The target is a nuclear transport factor 2 family protein from Steroidobacteraceae.

Target sequence: MQGNSQISAVVDRYFEGLYKGDVDLLRSVFHPQAQLFGEVRGKPYHNTLDGYLTAVAGRPSPHAKAEPFEMQLLSVEVVNQVASVRARCPMLGLIYIDFLSLANDGTGWRIVNKTFTHVDA

Starting nanobody, numbered sequentially: QVQLQESGGGLVQAGGSLRLSCAASGSISSIYAMGWYRQAPGKQRELVAVISEYGIYYADSVKGRFTISRDNAKNTVYLQMDSLRPEDTAVYYCNALSDAYAGDQYWGQGTQVTVSS

Computed backbone of the complex, before any changes:
């Protein structure tokens, strides 16, 4: 059973995609129909994958701003072909807490939902 | 509200060029980024290019062949498409995002680009 190692690999690519602002890498780890919900500075957030990738493409990445890479996997829970991940992603002036839902439909593990907020340091 | 109007699509032979335009009107002062997506029949919509005050992004499949630019006086974004290939055939959609975090997305109705071999 390699579910946890496969999910960790997906999350590592997600972290790299966030850090580098790599739209193609991020697209590769998300399901095309993924939804993103959360809040930023007290305002509700919602995007489809396309809107999210447009925003990533339109901003300087943490790498371009010479920020340290500090993304951390906090927990992984796997039940059969679904999983839940919590991650801590300090970037661009905020400390994001990501709740990622993943599923494997036989073609690989993909993020199907990202729900997130941010915390103070 | 923001309205987006595409133009410039059409039929062209492989190796040819087209220039797409996307004019924005309405509440445009808060637009964070504008860009182009494309969708071929039976395929997922893909991001082609984005322009914002911070920079420009291109998909790997179009780098070196497509150029995005913006005329702020006209609130218009252009996609110059050179060295066109049959695989560039798609409906091209203009997209605008009003805020990087919690913004509305706006879409044009699309313009067809057909590249014949």
């Amino acid at each position: 059973m390699q579910g946890n190692s496969q999910i960790s690999a997906v999350v590592d690519r997600y972290f790299e995609g966030l850090y580098k602002g790599d739209v193609d890498l991020l697209r590769s780890v998300f399901h095309p129909q993924a939804q993103l919900f959360g809040e930023v500075r007290g305002k509700p957030y919602h995007n489809t994958l396309d809107g999210y990738l447009t925003a990533v493409a339109g901003r300087p990445s943490p790498h371009a701003k010479a920020e340290p890479f500090e993304m951390q996997l906090l927990s992984v829970e796997v039940v059969n072909q679904v999983a839940s991940v919590r991650a801590r992603c300090p970037m661009l002036g905020l400390i994001y807490i990501d709740f990622l839902s993943l599923a494997n439909d036989g073609t690989g593990w993909r993020i199907v939902n990202k729900t997130f907020t941010h915390v103070d340091a | 509200q923001v309205q987006l109007q595409e133009s410039g699509g059409g039929l062209v032979q492989a190796g040819g060029s087209l220039r797409l335009s996307c004019a924005a009107s309405g509440s445009i002062s808060s637009i964070y980024a504008m860009g182009w997506y494309r969708q071929a029949p039976g395929k997922q919509r893909e991001l082609v290019a984005v322009i914002s005050e911070y920079g420009i992004y291109y998909a790997d499949s179009v780098k070196g062949r497509f150029t995005i630019s913006r005329d702020n006086a006209k609130n218009t974004v252009y996609l110059q498409m050179d060295s066109l290939r049959p695989e560039d055939t798609a409906v091209y959609y203009c997209n605008a995002l009003s805020d990087a975090y919690a913004g509305d997305q706006y879409w044009g109705q699309g313009t067809q680009v057909t590249v014949s071999s």

Nothing was measured in the laboratory: every structure and every effect on binding is a computational prediction.

Design 1 introduces Ser52→Gly, Tyr57→Lys and Tyr101→His into the starting binder, the first parent, and in the prediction they appear to compromise binding severely. In the parent, Ser52 hydrogen-bonds to the backbone of target Gly58, Tyr57 rests against target Val23 and Ala57, and Tyr101 meets target Val40 and Tyr45. The variant cannot be placed reliably, perhaps because it gives up both a hydroxyl and aromatic surface.

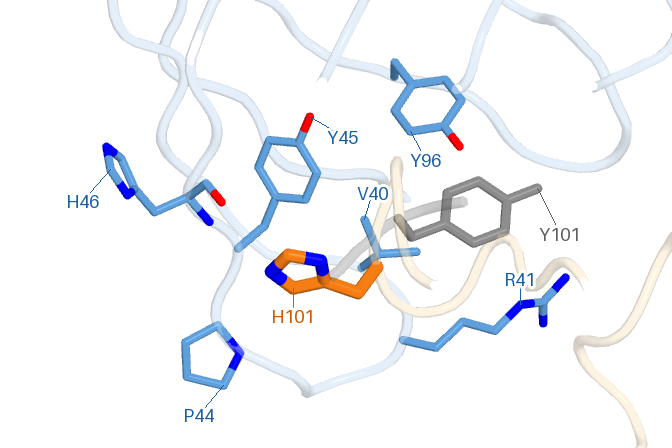
Tyr101→His near target Val40 and Tyr45, with the old side chain gray, the new one orange and target residues blue. These views use one predicted model apiece and draw its polar contacts as dashes; the description keeps to bonds found in a majority of the models.

Design 2 carries Tyr32→Gln, Ser52→Thr and Tyr57→Ser, and its predicted affinity trails the parent's by far. No dependable pose emerges. The parent's CDR1 Tyr32 and CDR2 Ser52 both hydrogen-bond to target Gly58, whose lack of a side chain permits a close fit that these mutations may disturb.

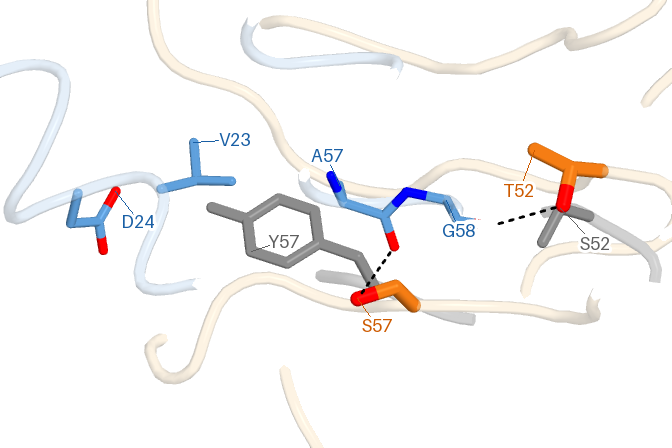
Tyr57→Ser and Ser52→Thr near target Val23, Ala57 and Gly58.

Once Ser52→His and Tyr101→Phe are introduced in design 3, the nanobody is predicted to become a much weaker binder. Its placement is uncertain, but phenylalanine retains the ring that meets target Val40 and Tyr45, making a bulky histidine beside target Gly58 the likelier cause.

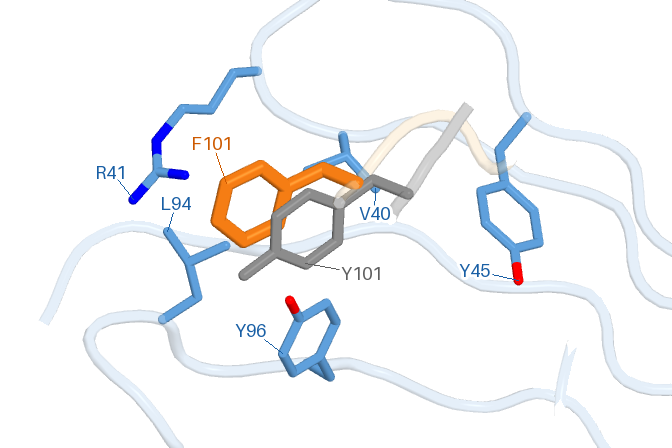
Tyr101→Phe near target Val40, Arg41 and Tyr45.

Design 4, with Ser52→Thr, Tyr54→Asp and Tyr57→Arg, would be expected to bind far more weakly than the parent. The two CDR2 tyrosines cover target Pro60, Val23 and Ala57. Charges may suit this nonpolar surface poorly, although Ser52 is also replaced and no trustworthy pose separates the effects.

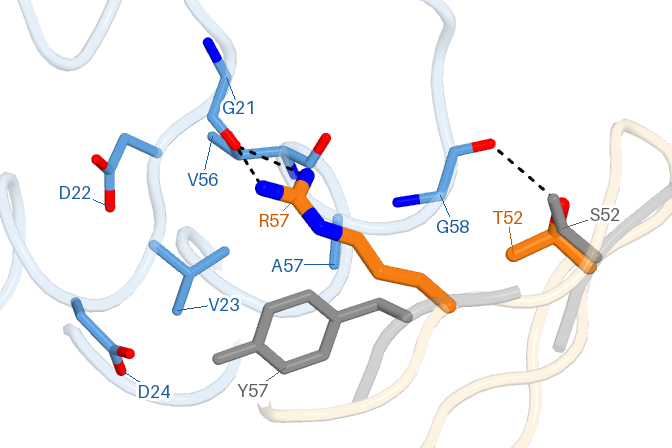
Tyr57→Arg and Ser52→Thr near target Val23, Asp24 and Gly58.

In design 5, Val50→Ile and Ser52→Thr appear, as modelled, to impair binding greatly. The parent's CDR2 Val50 sits against target helix residues Thr54 and Ala57. Each mutation adds just one carbon, yet the complex becomes ill-defined, suggesting little spare room here.

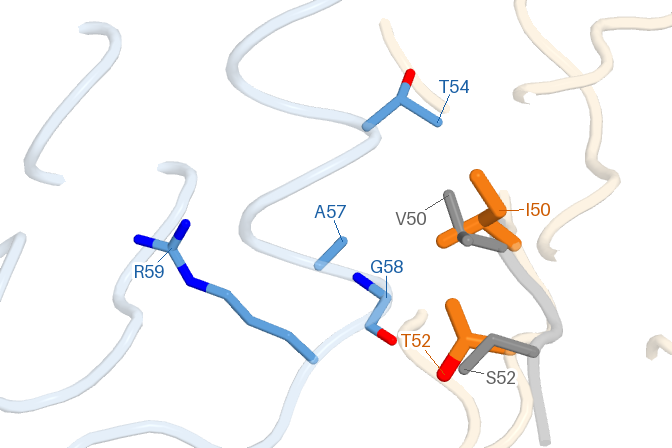
Val50→Ile and Ser52→Thr, overlaid on the parent's pose, near target Thr54, Ala57 and Gly58.

For design 6, the computed affinity conferred by Leu97→Asp, Tyr101→Lys and Gly103→Trp falls far below the parent's. In the parent's CDR3, Leu97 contacts target Thr54 and Ala55, while Gly103 grazes target His46 and Asn47. A buried charge or a crowded indole could be responsible, but the new contacts are unresolved.

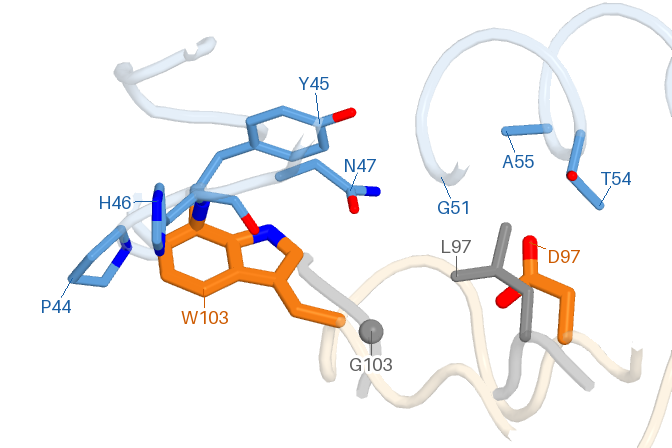
Leu97→Asp and Gly103→Trp near target His46, Asn47, Thr54 and Ala55.

With Val50→Glu and Leu97→Ile, design 7 becomes a far weaker binder in the prediction. Both original side chains lie against target Thr54. No reliable structure results, though burying a carboxylate in valine's place is plausibly costly.

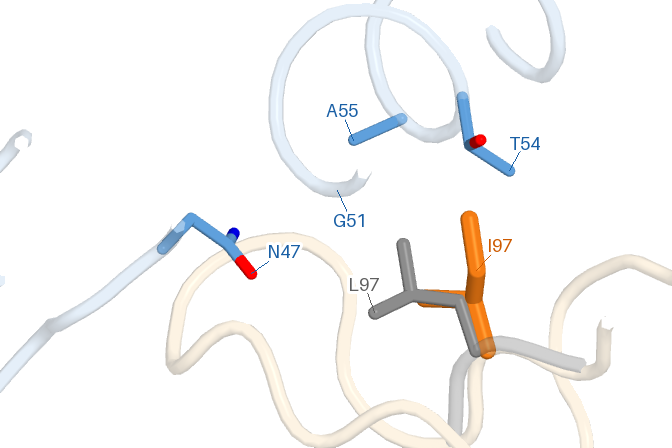
Leu97→Ile, overlaid on the parent's pose, near target Thr54 and Ala55.

One would expect design 8, bearing Tyr32→Ile, Leu97→Thr and Ala102→Tyr, to bind more weakly than the parent. Binder Ile32 and Thr97 only skim the target helix, and the hydrogen bond from position 32 to target Gly58 disappears. Binder Tyr102 brushes target His46, whereas alanine rested on target Tyr45. The loosening seems to spread: binder Asn95 loses its bond to target Thr54, and binder Tyr101 leaves target Val40 and Tyr45.

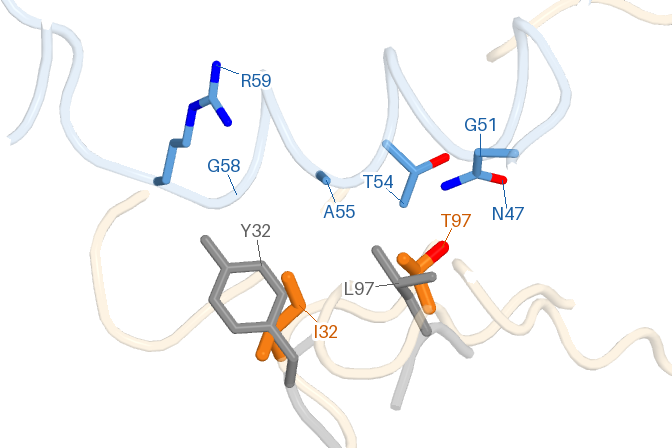
Leu97→Thr and Tyr32→Ile near target Thr54, Ala55 and Gly58.

In design 9, Tyr32→Asn, Ala100→Gly and Tyr101→Lys appear to reduce modelled binding. Binder Asn32 and Gly100 make no lasting contact, and Lys101 trades packing against target Val40 and Tyr45 for a glancing touch on target Pro44. Losing two aromatic contacts may explain the decline.

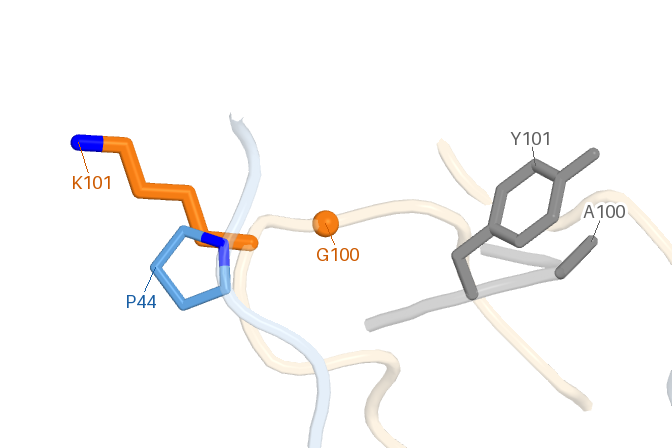
Tyr101→Lys and Ala100→Gly near target Pro44, with the parent overlaid on the new pose.

Design 10 combines Gly55→Val, Tyr57→Trp and Ala102→Thr, and its predicted affinity exceeds the parent's. Where glycine made no steady contact, CDR2 Val55 reaches target Gly58, Arg59 and Pro60, and Trp57 still covers target Val23 and Ala57. Binder positions 101 and 102 release target Tyr45, but the binder's Gly103 backbone gains a hydrogen bond to target Asn47. The added nonpolar contact probably helps, though no mutation is isolated. This design becomes the parent.

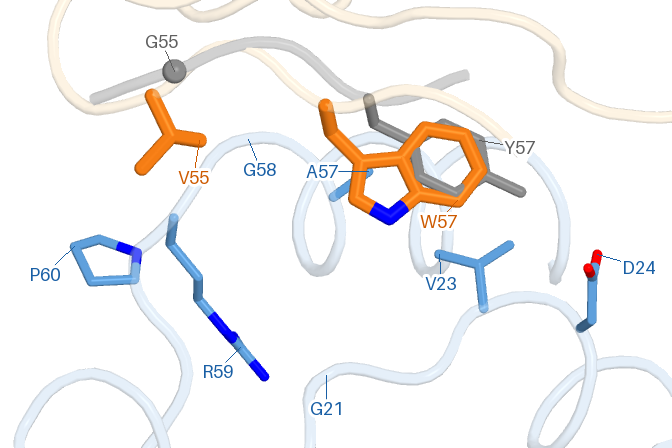
Tyr57→Trp and Gly55→Val near target Val23, Ala57, Gly58 and Pro60.

Adding Val55→Leu and Leu97→Glu in design 11 is predicted to yield a much weaker binder. It has no well-defined pose. Glutamate would bring charge against target Thr54 and Ala55, and leucine may fit valine's site beside target Pro60 less well.

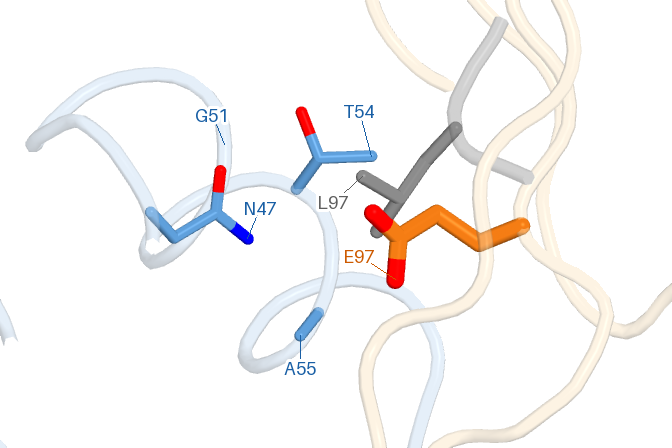
Leu97→Glu near target Gly51, Thr54 and Ala55.

Design 12, with Val55→Ile, Leu97→Trp and Tyr101→Phe, is expected to hold the target far less tightly than the parent. All three replacements are hydrophobic, so shape may be at fault, with tryptophan perhaps too large beside target Thr54 and Ala55. The structure is too uncertain to confirm this.

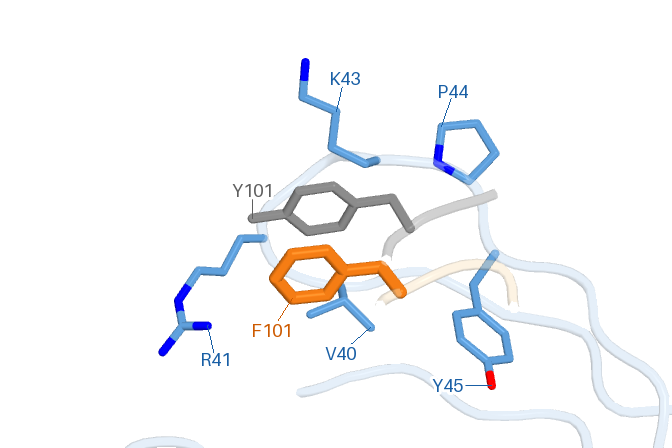
Tyr101→Phe, overlaid on the parent's pose, near target Val40 and Arg41.

By prediction, Tyr32→Asn, Val50→Tyr and Tyr101→Asn in design 13 appear to undermine binding heavily. The parent's Tyr32 only grazes the target in this comparison, while its Tyr101 contacts target Val40. The variant cannot be positioned confidently, possibly because tyrosine overfills valine's space against target Thr54 and Ala57.

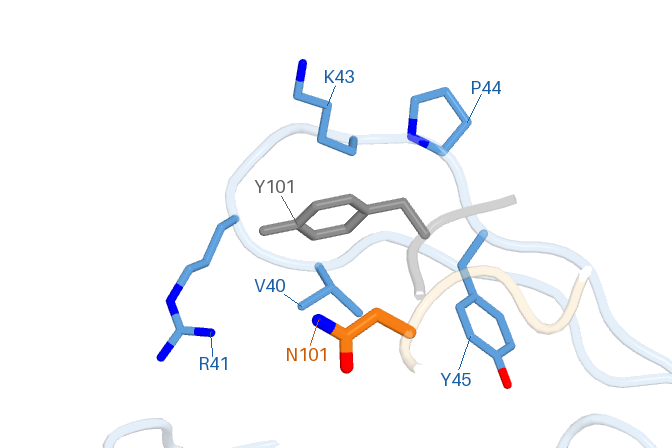
Tyr101→Asn, overlaid on the parent's pose, near target Val40 and Lys43.

The modelled affinity conferred by Tyr54→Glu, Tyr101→Asp and Gln105→Asn in design 14 surpasses the parent's. Binder Asp101 keeps contact with target Val40 and adds a salt bridge to target Arg41, while Glu54 still leans on target Pro60. The shorter Asn105 hydrogen-bonds to target Asn47 instead of target Thr48 and Gly51. Charge pairing is a plausible contributor, and all three mutations pass into the new parent.

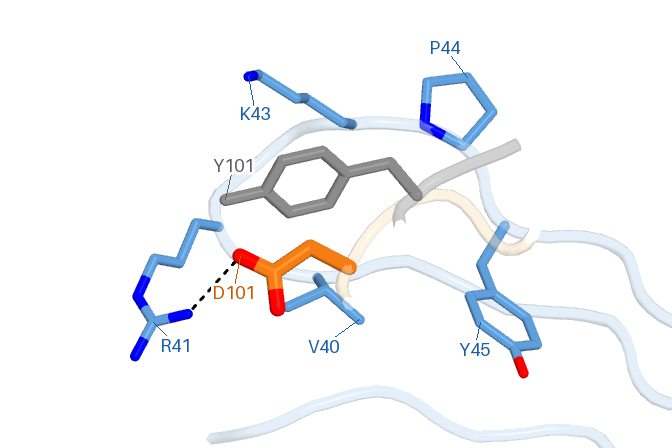
Tyr101→Asp near target Val40, Arg41 and Lys43.

Once Ser52→Glu and Asn105→His are introduced, design 15 becomes a far weaker predicted binder. The replaced residues hydrogen-bond to target Gly58 and Asn47, respectively. Larger side chains may break both bonds, although no credible pose shows this.

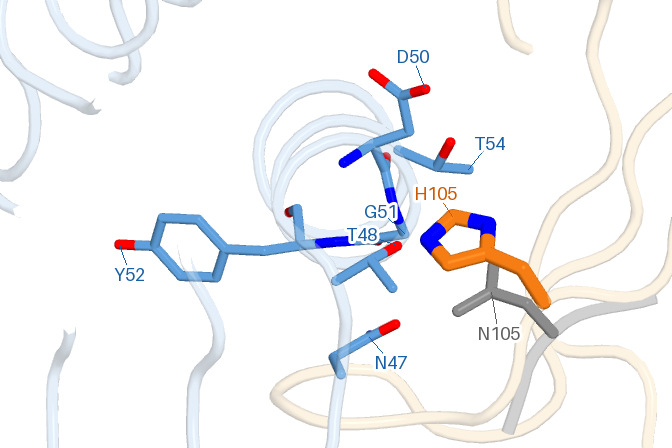
Asn105→His, overlaid on the parent's pose, near target Asn47, Thr48 and Gly51.

One would expect design 16, carrying Tyr32→Phe and Ala100→Glu, to bind more tightly than the parent. Binder Phe32 gives up the hydrogen bond to target Gly58 but lies against both that residue and target Arg59. Binder Glu100 forms a salt bridge with the same arginine, where alanine merely brushed target Tyr45. In the framework, Tyr37 and Arg45 gain hydrogen bonds to target Thr54 and Arg27, and Leu47 meets target Leu53. These gains presumably outweigh the lost bond, and this design becomes the parent.

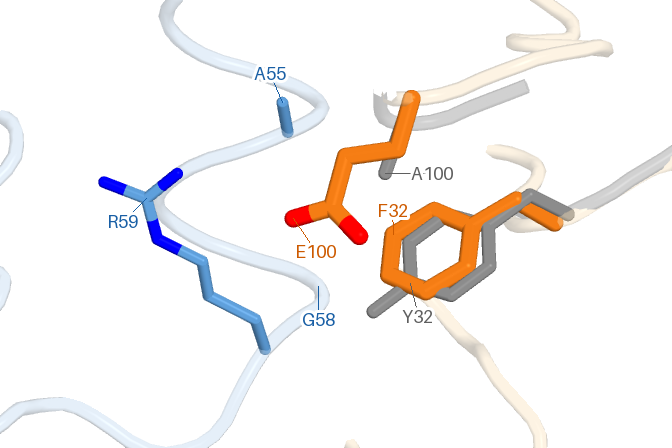
Tyr32→Phe and Ala100→Glu near target Ala55, Gly58 and Arg59.

In design 17, Val50→Arg and Ser52→Arg appear to damage computed binding severely. Two long cations replace small residues facing target Thr54, Ala57 and Gly58. Crowding, perhaps with repulsion from target Arg59, could explain why no convincing complex forms.

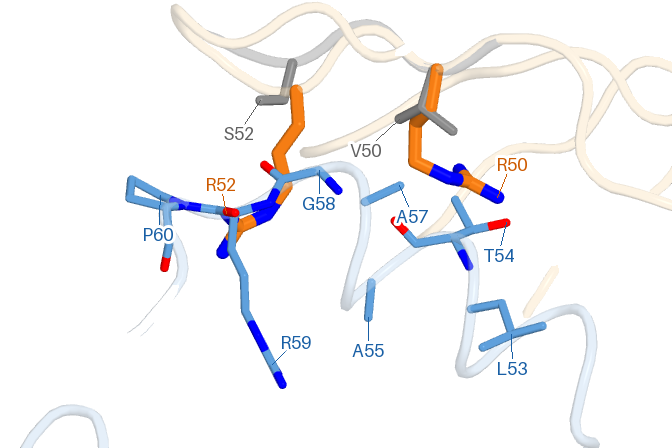
Ser52→Arg and Val50→Arg, overlaid on the parent's pose, near target Thr54, Gly58 and Arg59.

Design 18 contains Glu54→His, Val55→Trp and Asn105→Gln, and its predicted affinity trails the parent's. Binder Trp55 adds hydrogen bonds to the backbone of target Ala57 and Arg59, and Gln105 adds bonds to target Thr48 and Gly51. However, binder His54 leaves target Pro60, the recently gained framework hydrogen bonds vanish, and binder Asp99 loses a salt bridge to target Lys43. Local gains may come at the expense of the overall fit.

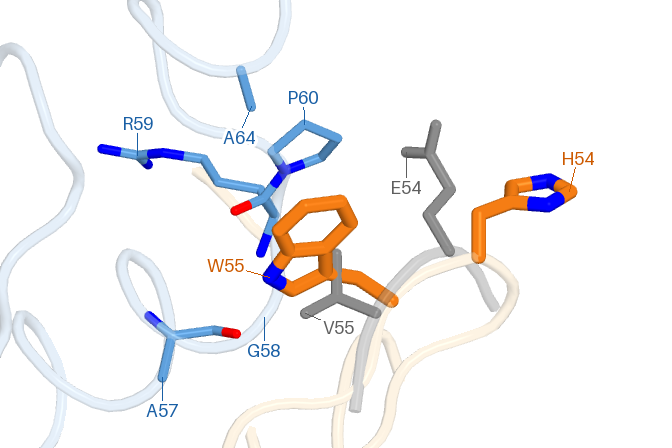
Val55→Trp and Glu54→His near target Ala57, Arg59 and Pro60.

With Phe32→Leu and Gly103→Pro, design 19 is predicted to become a much weaker binder. Binder Leu32 loses contact with target Gly58 and Arg59. Binder Pro103 touches target Tyr45 but lacks glycine's backbone bond to target Asn47, consistent with proline having no amide hydrogen. The backbone pairing of binder Thr102 with target His46 also goes, as do the links from binder Asp99 to target Lys43 and from binder Tyr37 to the target Thr54 backbone.

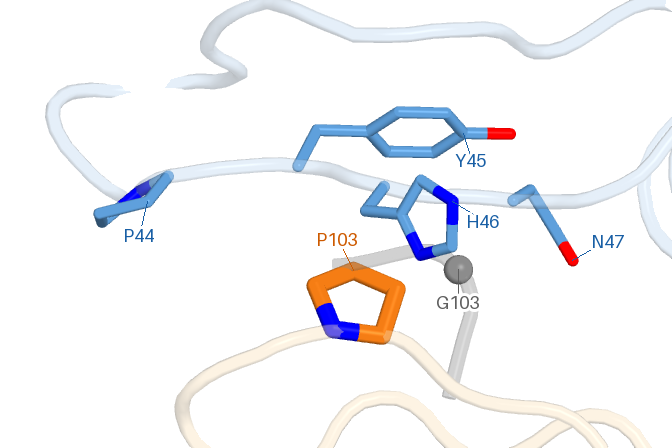
Gly103→Pro near target Tyr45, His46 and Asn47.

Design 16 is the best overall, with a confidently modelled interface and far better predicted binding than the start. It carries Tyr32→Phe, Tyr54→Glu, Gly55→Val, Tyr57→Trp, Ala100→Glu, Tyr101→Asp, Ala102→Thr and Gln105→Asn.

Final sequence: QVQLQESGGGLVQAGGSLRLSCAASGSISSIFAMGWYRQAPGKQRELVAVISEEVIWYADSVKGRFTISRDNAKNTVYLQMDSLRPEDTAVYYCNALSDEDTGDNYWGQGTQVTVSS

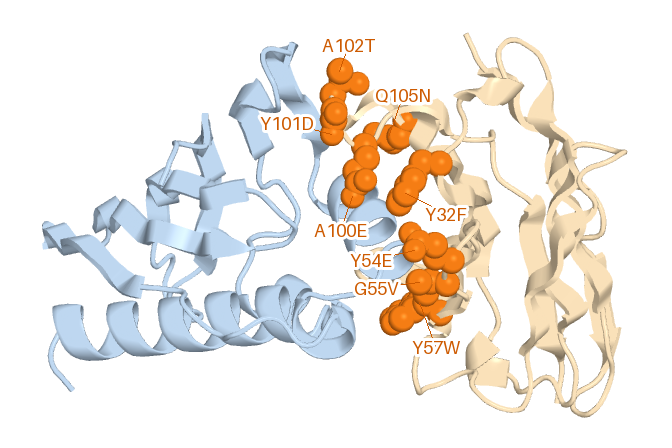
The final complex, with the target pale blue, the binder pale orange and side chains that differ from the start as orange spheres.

The predictions favor a close fit to the target helix around Thr54 to Gly58, using small Val50 and Ser52, aliphatic Leu97 and an aromatic ring at position 32 of the binder. Beside these, binder Val55 and Trp57 cover target Pro60 and Val23, while framework Tyr37, Arg45 and Trp107 surround target Asp50. In CDR3, they favor acidic residues at 99, 100 and 101, paired with target Lys43, Arg59 and Arg41, followed by Thr102, Gly103 and Asn105 hydrogen-bonding to the target strand at His46 and Asn47. They disfavor added bulk or charge at binder positions 50, 52 and 97, loss of the ring at 32, lysine at 101 and proline at 103. Because every design changes several residues, each of these preferences is an inference.